# Side-chain swaps in a nanobody against a Gluconobacter regulator

The target is a helix-turn-helix transcriptional regulator from Gluconobacter.

Target sequence: MGEALEQLLTAQEVADKLRTTPSNLYRKIKAGKFPAPIQLSIRCVRWRESDVVEWLNNLPTSVPSEADLELA

Starting nanobody, numbered sequentially rather than by an antibody scheme: QVQLVESGGGLVQPGGSLRLSCAASGFSIGFHIMTWVRQAPGKGPEWIADIFTDGLIFRDDSTKGRFTISRDNAKNTLYLQMTSLKPEDTALYYCTAERYGGGGVRPVEKYRGPGTQVTVSS

Backbone model:
């Protein structure tokens, strides 16, 4: 295999990888809690796999502490 | 110059219908999340519906049986078709446009129109 372009994922492919739904992804985008896709053309969006992986790497990996769970 | 201009509001009787338009200039709406919002006097803004750049639509449950969001990219215009109008639908209706950079979590462009008044009264 030669050099390949970065993997570009559809909303369904991202949702499948994260075991969620496209609807949930879009809700998170509006909430500022998931990276927005790149726009390839009118009505055609894709996620860079690296953006999704970077987002995953920035999530907490430990069990939340009691302080993390308090609302104030 | 970027501009969003809403039209199609007015006085209508209960049970009536209106089609609101939001015409954009200075940018192409196909690259933005387009949103309808309404605000009644003395109340906070109330979200109605979004269309995302891939065409996916989200709608508020309280109006989704009566209000339909759509867009026409060729005319650079967003629409809200309203039916079975009620006095509680009386409000200023406006559109917003948000564009994100790929991989971003905050919009890089955010625009809002001045709104069009809808009044539902006998």
């Amino acid at each position: 295999m030669g050099e390949a372009l970065e993997q570009l994922l559809t909303a369904q492919e991202v949702a499948d990888k994260l075991r969620t739904t496209p609807s949930n992804l879009y809700r998170k985008i509006k909430a500022g809690k998931f990276p927005a896709p790149i726009q390839l053309s009118i009505r055609c969006v894709r996620w860079r796999e690296s953006d999704v992986v970077e987002w995953l790497n920035n999530l907490p990996t430990s069990v939340p502490s009691e302080a993390d769970l308090e609302l104030a | 110059q970027v501009q969003l201009v809403e039209s199609g509001g007015g006085l209508v009787q209960p049970g009536g219908s209106l089609r609101l338009s939001c015409a954009a200039s200075g940018f192409s709406i196909g690259f933005h999340i387009m949103t309808w919002v309404r605000q009644a006097p003395g109340k906070g803004p109330e979200w109605i519906a979004d269309i995302f750049t891939d065409g996916l639509i989200f709608r508020d449950d309280s109006t989704k049986g009566r209000f339909t969001i759509s867009r026409d990219n060729a005319k650079n215009t967003l629409y809200l078709q309203m039916t079975s109008l009620k006095p509680e639908d009386t409000a200023l209706y406006y559109c917003t446009a948000e564009r994100y950079g790929g991989g971003g979590v905050r919009p890089v462009e955010k625009y809002r129109g001045p709104g069009t008044q809808v009044t539902v009264s006998s």

All structures and binding outcomes here are computed predictions, untested by experiment.

## Round 1: serine 28 to arginine

Problem: Is swapping the binder's serine 28 to arginine favourable for binding?

Solution: It looks neutral in the prediction. Neither side chain makes steady target contact from this CDR1 position, so the starting design remains the current lead.

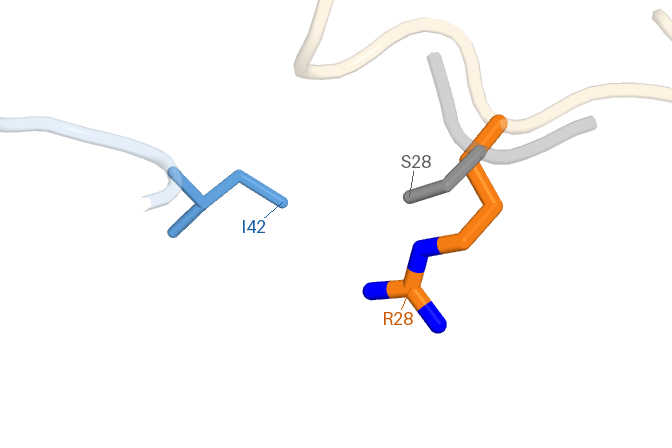
Serine 28 (gray) to arginine (orange), with target Ile42 in blue. Dashes in these pictures mark polar contacts in a single prediction; the text follows the consensus of the predictions, so the two can differ.

## Round 2: glycine 30 to alanine

Problem: How does glycine 30 to alanine stack up against the current lead?

Solution: It is predicted to come out ahead, and Ala30 is carried forward. Glycine grazes target Gln39 and Ile42, alanine has no steady contact, and binder Phe31 and Thr53 stop packing against Gln39. These contacts don't explain the gain.

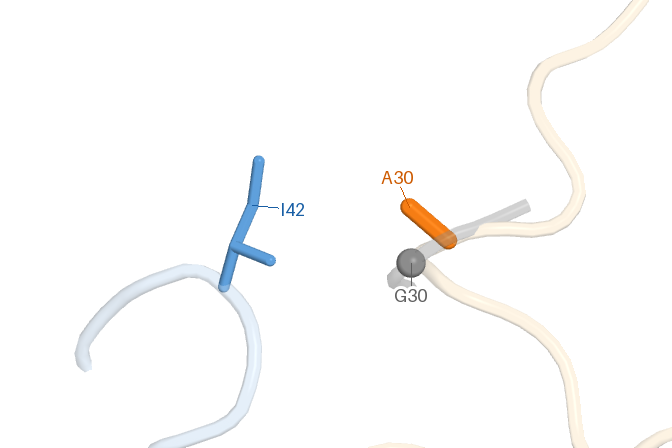
Glycine 30 to alanine, with target Ile42.

## Round 3: tyrosine 100 to phenylalanine

Problem: Does tyrosine 100 to phenylalanine make the binder less effective?

Solution: No, it is modelled as equally effective, and Tyr100 stays. Both CDR3 rings rest on target Ile29 and Ala36, suggesting the hydroxyl is dispensable. Binder Thr53 loses a backbone hydrogen bond to target Arg43 at no evident cost.

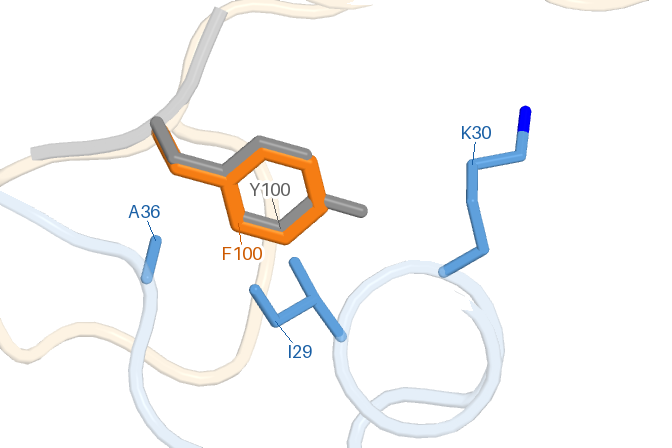
Tyrosine 100 to phenylalanine, with target Ile29, Lys30 and Ala36.

## Round 4: leucine 56 to isoleucine

Problem: Is binding enhanced by leucine 56 to isoleucine?

Solution: No, predicted binding is diminished. Both isomers meet target Tyr26 from CDR2. Binder Thr53 regains packing on target Gln39, while binder Val105 loses it on target Gly32. Branching nearer the backbone may fit less comfortably.

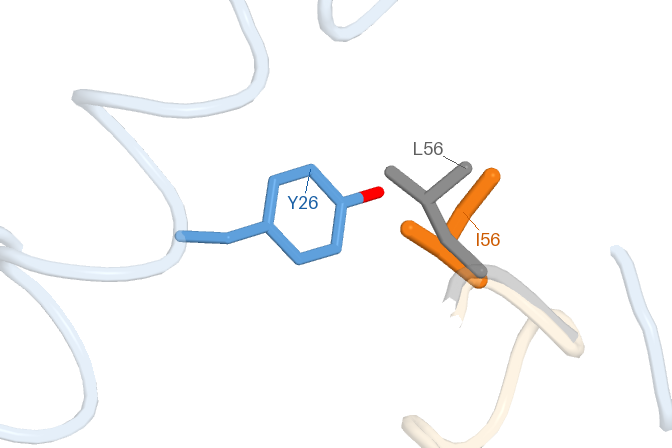
Leucine 56 to isoleucine, with target Tyr26.

## Round 5: glycine 103 to histidine

Problem: Would you expect glycine 103 to histidine to help engage the target?

Solution: No, it is expected to hinder engagement severely. This CDR3 glycine forms a backbone hydrogen bond with target Ala36, whereas the variant cannot be placed reliably. The ring may simply lack room.

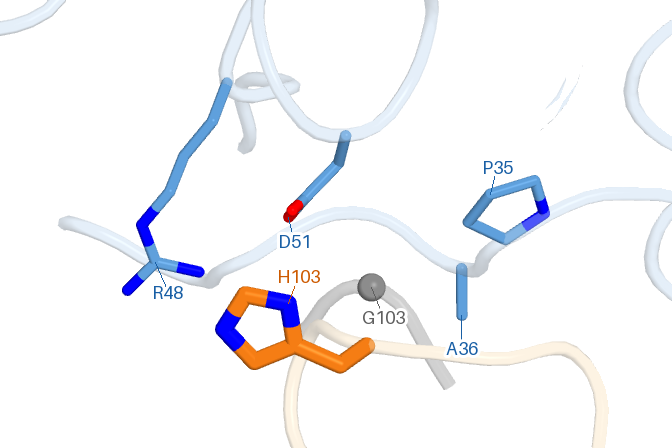
Glycine 103 to histidine, with target Pro35, Ala36, Arg48 and Asp51.

## Round 6: threonine 53 to leucine

Problem: Is threonine 53 to leucine favourable or unfavourable for binding?

Solution: Unfavourable, by prediction. In CDR2, Thr53 hydrogen-bonds to target Gln39 and, through its backbone, to Arg43. Leucine yields no dependable arrangement, perhaps because it puts a larger, nonpolar group in a polar spot.

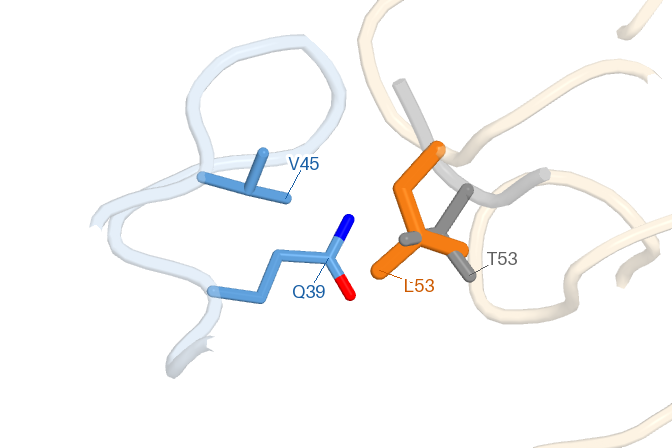
Threonine 53 to leucine, with target Gln39 and Val45.

## Round 7: glycine 102 to isoleucine

Problem: How does glycine 102 to isoleucine compare with the current lead?

Solution: It falls far behind in computed binding. Gly102 skims target Ala36, Pro37, Ile38, Arg48 and Asp51. With isoleucine the binder's placement is uncertain, possibly because the loop runs too close to the target for a branched side chain.

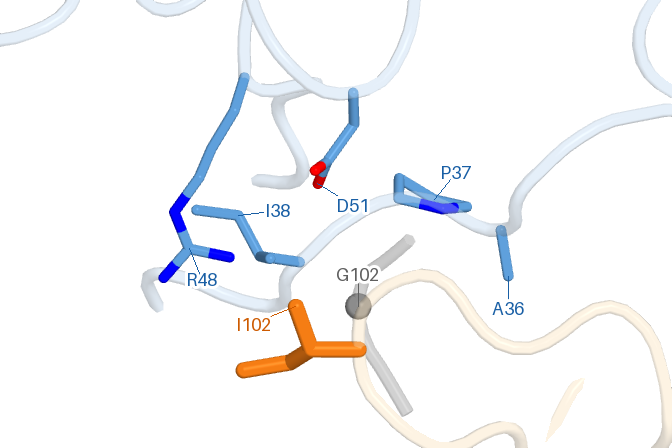
Glycine 102 to isoleucine, with target Ala36, Pro37, Ile38, Arg48 and Asp51.

## Round 8: phenylalanine 58 to leucine

Problem: Does phenylalanine 58 to leucine render the binder less effective?

Solution: No, it is predicted to be more effective, and Leu58 joins the current lead. This CDR2 residue keeps phenylalanine's contacts with target Ser23 and Tyr26 and adds Arg27, so it may fit the helix better. Binder Ala30, Thr53 and Leu56 also settle against target Ile42, Gln39 and Pro22 respectively, though Thr53 loses its backbone bond to target Arg43.

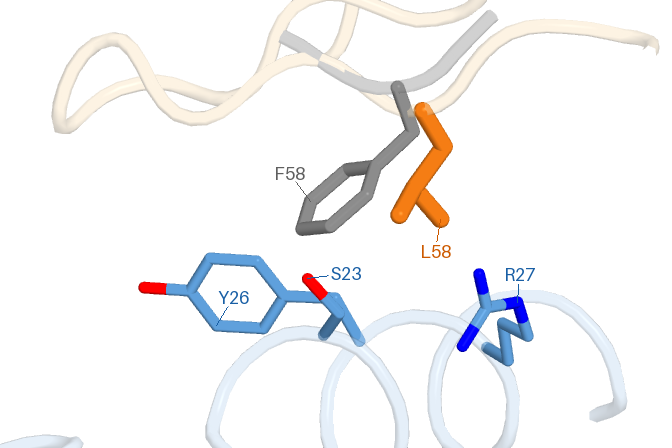
Phenylalanine 58 to leucine, with target Ser23, Tyr26 and Arg27.

## Round 9: phenylalanine 31 to threonine

Problem: Does phenylalanine 31 to threonine enhance binding?

Solution: No, modelled binding is greatly diminished. The CDR1 ring lies against target Gln39 and Ile42, while threonine only brushes Gln39. It is probably too short to cover that surface.

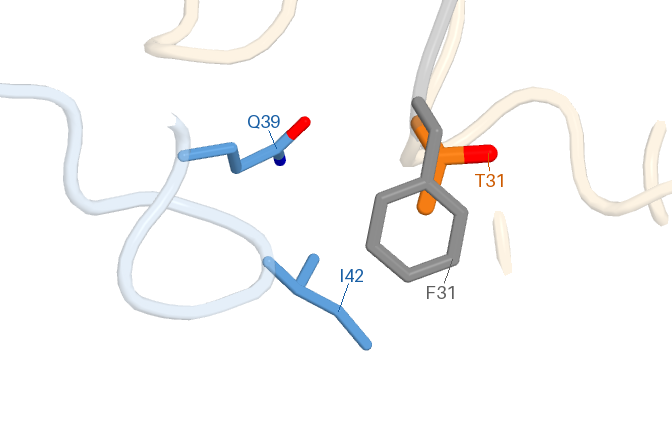
Phenylalanine 31 to threonine, with target Gln39 and Ile42.

## Round 10: aspartate 54 to tyrosine

Problem: Should aspartate 54 to tyrosine help the binder engage?

Solution: No, it is predicted to be a major hindrance. Tyrosine keeps this CDR2 position's hydrogen bond to target Tyr26 and packing on Tyr26 and Val45, even adding Arg43, while binder Leu56 leaves target Pro22. The contacts hardly explain so large a drop, but aspartate's small size or negative charge may matter.

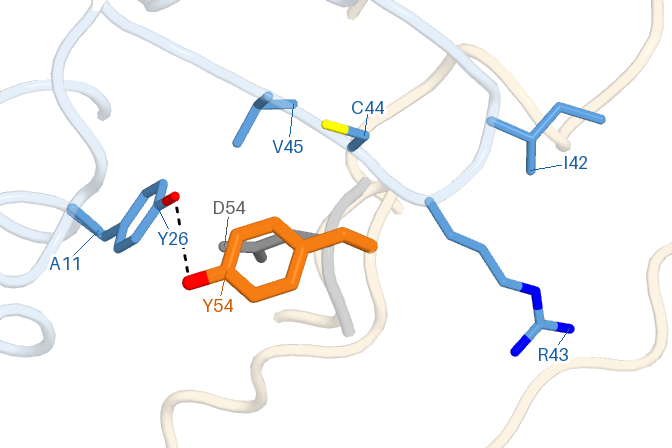
Aspartate 54 to tyrosine, with target Tyr26, Arg43, Val45 and neighbours.

## Round 11: leucine 58 to proline

Problem: Is leucine 58 to proline a favourable swap?

Solution: It is computed to be unfavourable. Leucine's packing on target Ser23, Tyr26 and Arg27 fades to glancing contact, and binder Leu56 loses target Pro22. A new backbone hydrogen bond from binder Arg59 to target Arg27 apparently cannot compensate.

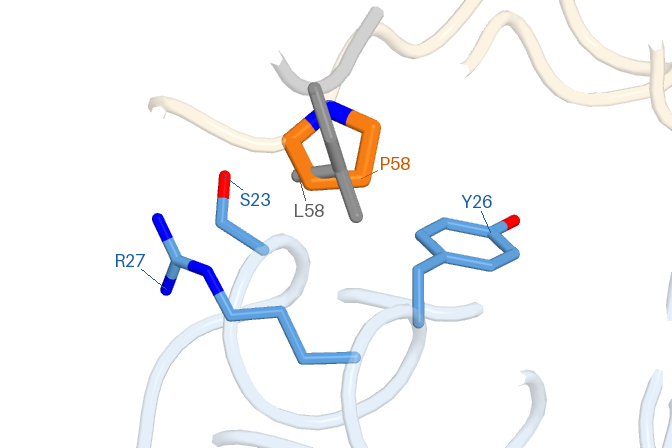
Leucine 58 to proline, with target Ser23, Tyr26 and Arg27.

## Round 12: valine 105 to serine

Problem: Where does valine 105 to serine stand against the current lead?

Solution: Behind it in predicted binding. This CDR3 valine lightly touches target Gly32, Phe34 and Pro35, while serine sits against Gly32 alone. A small polar group likely offers little to the nonpolar Phe34 and Pro35.

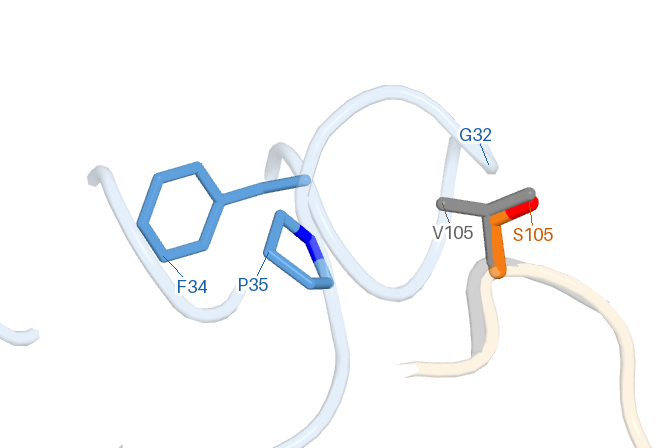
Valine 105 to serine, with target Gly32, Phe34 and Pro35.

## Round 13: glycine 55 to methionine

Problem: Does glycine 55 to methionine leave the binder less effective?

Solution: Yes, far less, as modelled. Gly55 only grazes target Arg43, yet the variant finds no convincing position. The CDR2 turn may need glycine's backbone freedom.

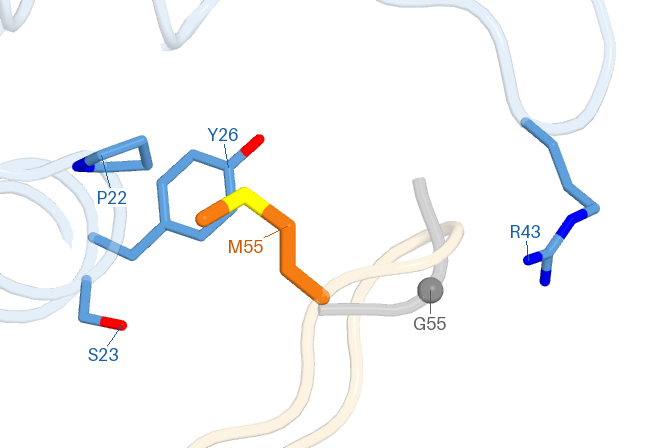
Glycine 55 to methionine, overlaid on the earlier design's pose, with target Pro22, Ser23, Tyr26 and Arg43.

## Round 14: glycine 103 to alanine

Problem: Is binding enhanced by glycine 103 to alanine?

Solution: No, computed binding is diminished, although alanine keeps the backbone bond to target Ala36 and adds contact with Asp51. Given histidine's larger penalty, tight space or a need for glycine's flexibility seems plausible.

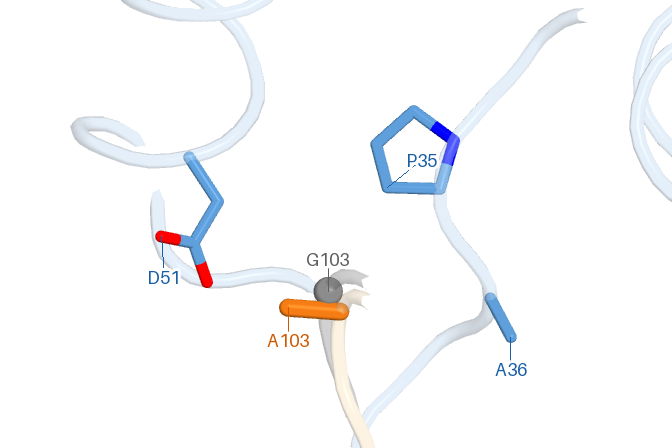
Glycine 103 to alanine, with target Pro35, Ala36 and Asp51.

## Round 15: valine 105 to tyrosine

Problem: Would you expect valine 105 to tyrosine to aid engagement?

Solution: Yes, it is predicted to help, and Tyr105 enters the current lead. Where valine merely brushes the target loop, tyrosine lies against its Lys33, Phe34 and Pro35 and reaches target Trp55 in a helix. The larger side chain probably buries more nonpolar surface.

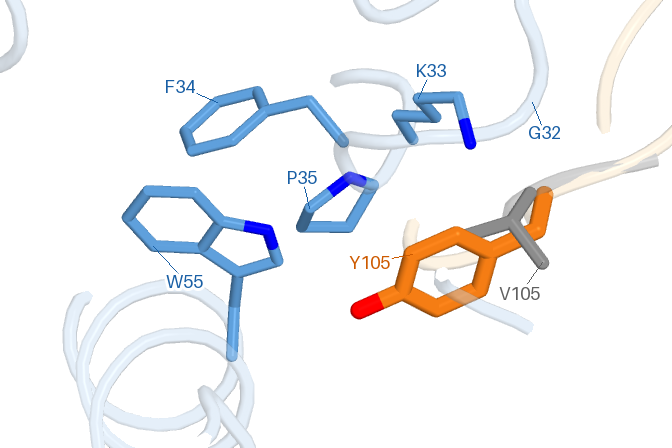
Valine 105 to tyrosine, with target Gly32 through Pro35 and Trp55.

## Round 16: tyrosine 105 to alanine

Problem: Is tyrosine 105 to alanine favourable or unfavourable?

Solution: Strongly unfavourable in the prediction. Alanine trades target Lys33, Phe34, Pro35 and Trp55 for Gly32 alone, which supports the idea that this position needs reach.

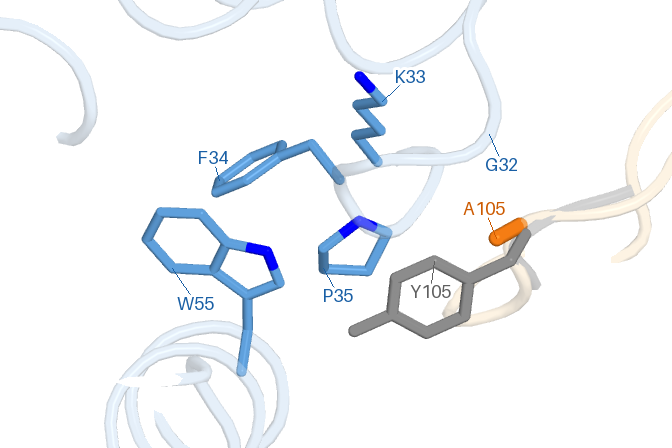
Tyrosine 105 to alanine, with target Gly32 through Pro35 and Trp55.

## Round 17: tyrosine 105 to leucine

Problem: How does tyrosine 105 to leucine fare against the current lead?

Solution: Roughly level in modelled binding, so Tyr105 stays. Leucine gives up target Lys33 and Trp55 but holds Phe34 and Pro35. Covering that pair seems to matter more than having an aromatic ring.

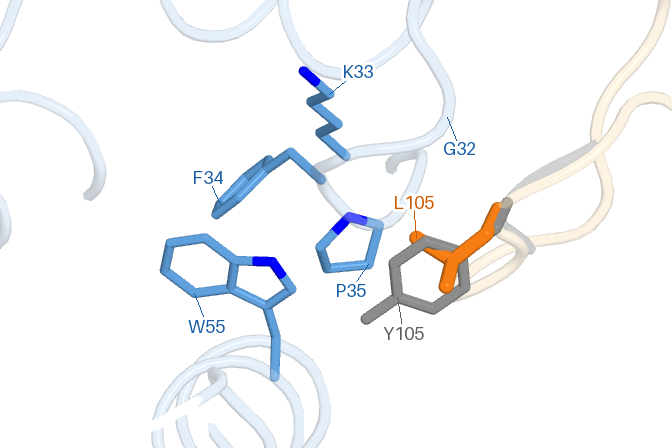
Tyrosine 105 to leucine, with target Gly32 through Pro35 and Trp55.

## Round 18: leucine 58 to aspartate

Problem: Does leucine 58 to aspartate make the binder less effective?

Solution: No, it is predicted to be about as effective, and Leu58 stays. A salt bridge to target Arg27 replaces the packing on Ser23, Tyr26 and Arg27. Binder Thr53 gains backbone hydrogen bonds to target Gln39 and Arg43, while binder Leu56 loses target Pro22. The polar gains appear to offset the lost packing.

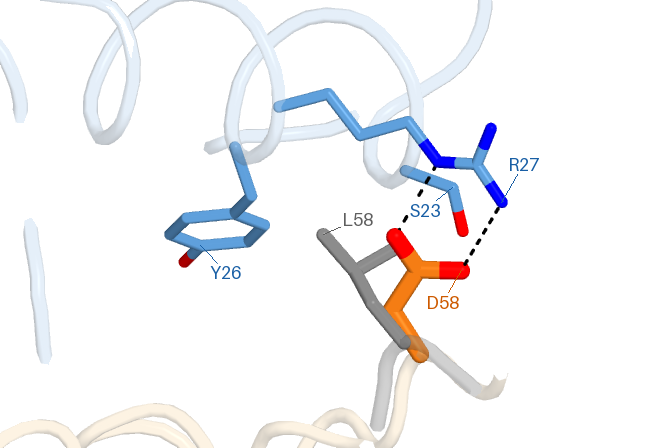
Leucine 58 to aspartate, with target Ser23, Tyr26 and Arg27.

## Round 19: aspartate 54 to lysine

Problem: Does aspartate 54 to lysine enhance binding?

Solution: No, predicted binding drops sharply. Aspartate engages target Tyr26 and Val45, whereas lysine gives no trustworthy complex. Like tyrosine, it adds bulk and removes a negative charge near target Arg43, and either could be responsible.

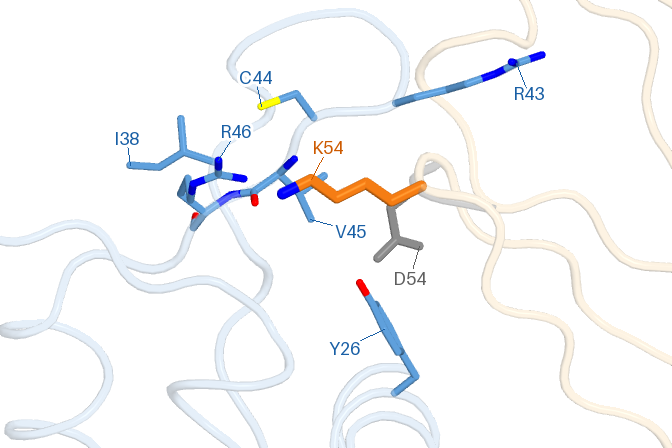
Aspartate 54 to lysine, overlaid on the earlier design's pose, with target Tyr26, Arg43, Val45 and neighbours.

## The resulting design

The best design combines glycine 30 to alanine, phenylalanine 58 to leucine and valine 105 to tyrosine. Its predicted binding is far better than the start's, with moderate confidence in the modelled interface.

Final sequence: QVQLVESGGGLVQPGGSLRLSCAASGFSIAFHIMTWVRQAPGKGPEWIADIFTDGLILRDDSTKGRFTISRDNAKNTLYLQMTSLKPEDTALYYCTAERYGGGGYRPVEKYRGPGTQVTVSS

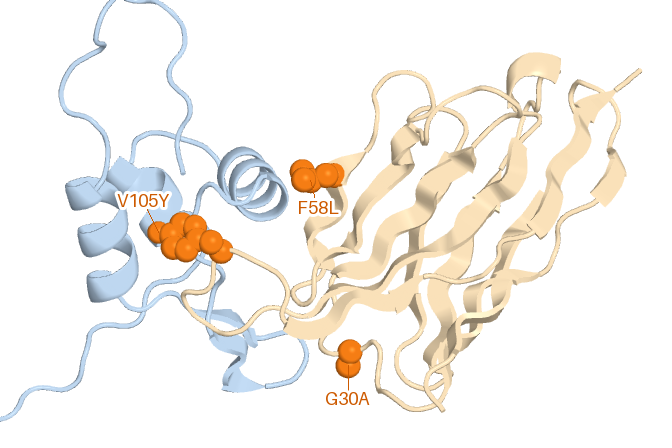
The final complex, with the target pale blue, the binder pale orange and the changed side chains as orange spheres.

## What this target wants

Along the target helix bearing Tyr26, the predictions favour binder Asp54, leucine over isoleucine at 56, and leucine or aspartate at 58 to engage target Arg27. Binder Ile33, Thr35, Asp50, Phe52 and Glu98 surround target Lys30, the two acids forming salt bridges, though no swap tests them.

Near target Gln39 and Ile42, the models prefer the binder's small Ala30, aromatic Phe31 and hydrogen-bonding Thr53. In CDR3, they accept tyrosine or phenylalanine at 100, place the backbone of Gly103 and Gly104 against target Ala36, and favour a large hydrophobic residue at 105 to cover target Phe34 and Pro35.

The predictions argue against adding side chains at binder glycines 55, 102 and 103, putting small residues at 31 or 105, placing proline at 58, or making 54 bulky or positive.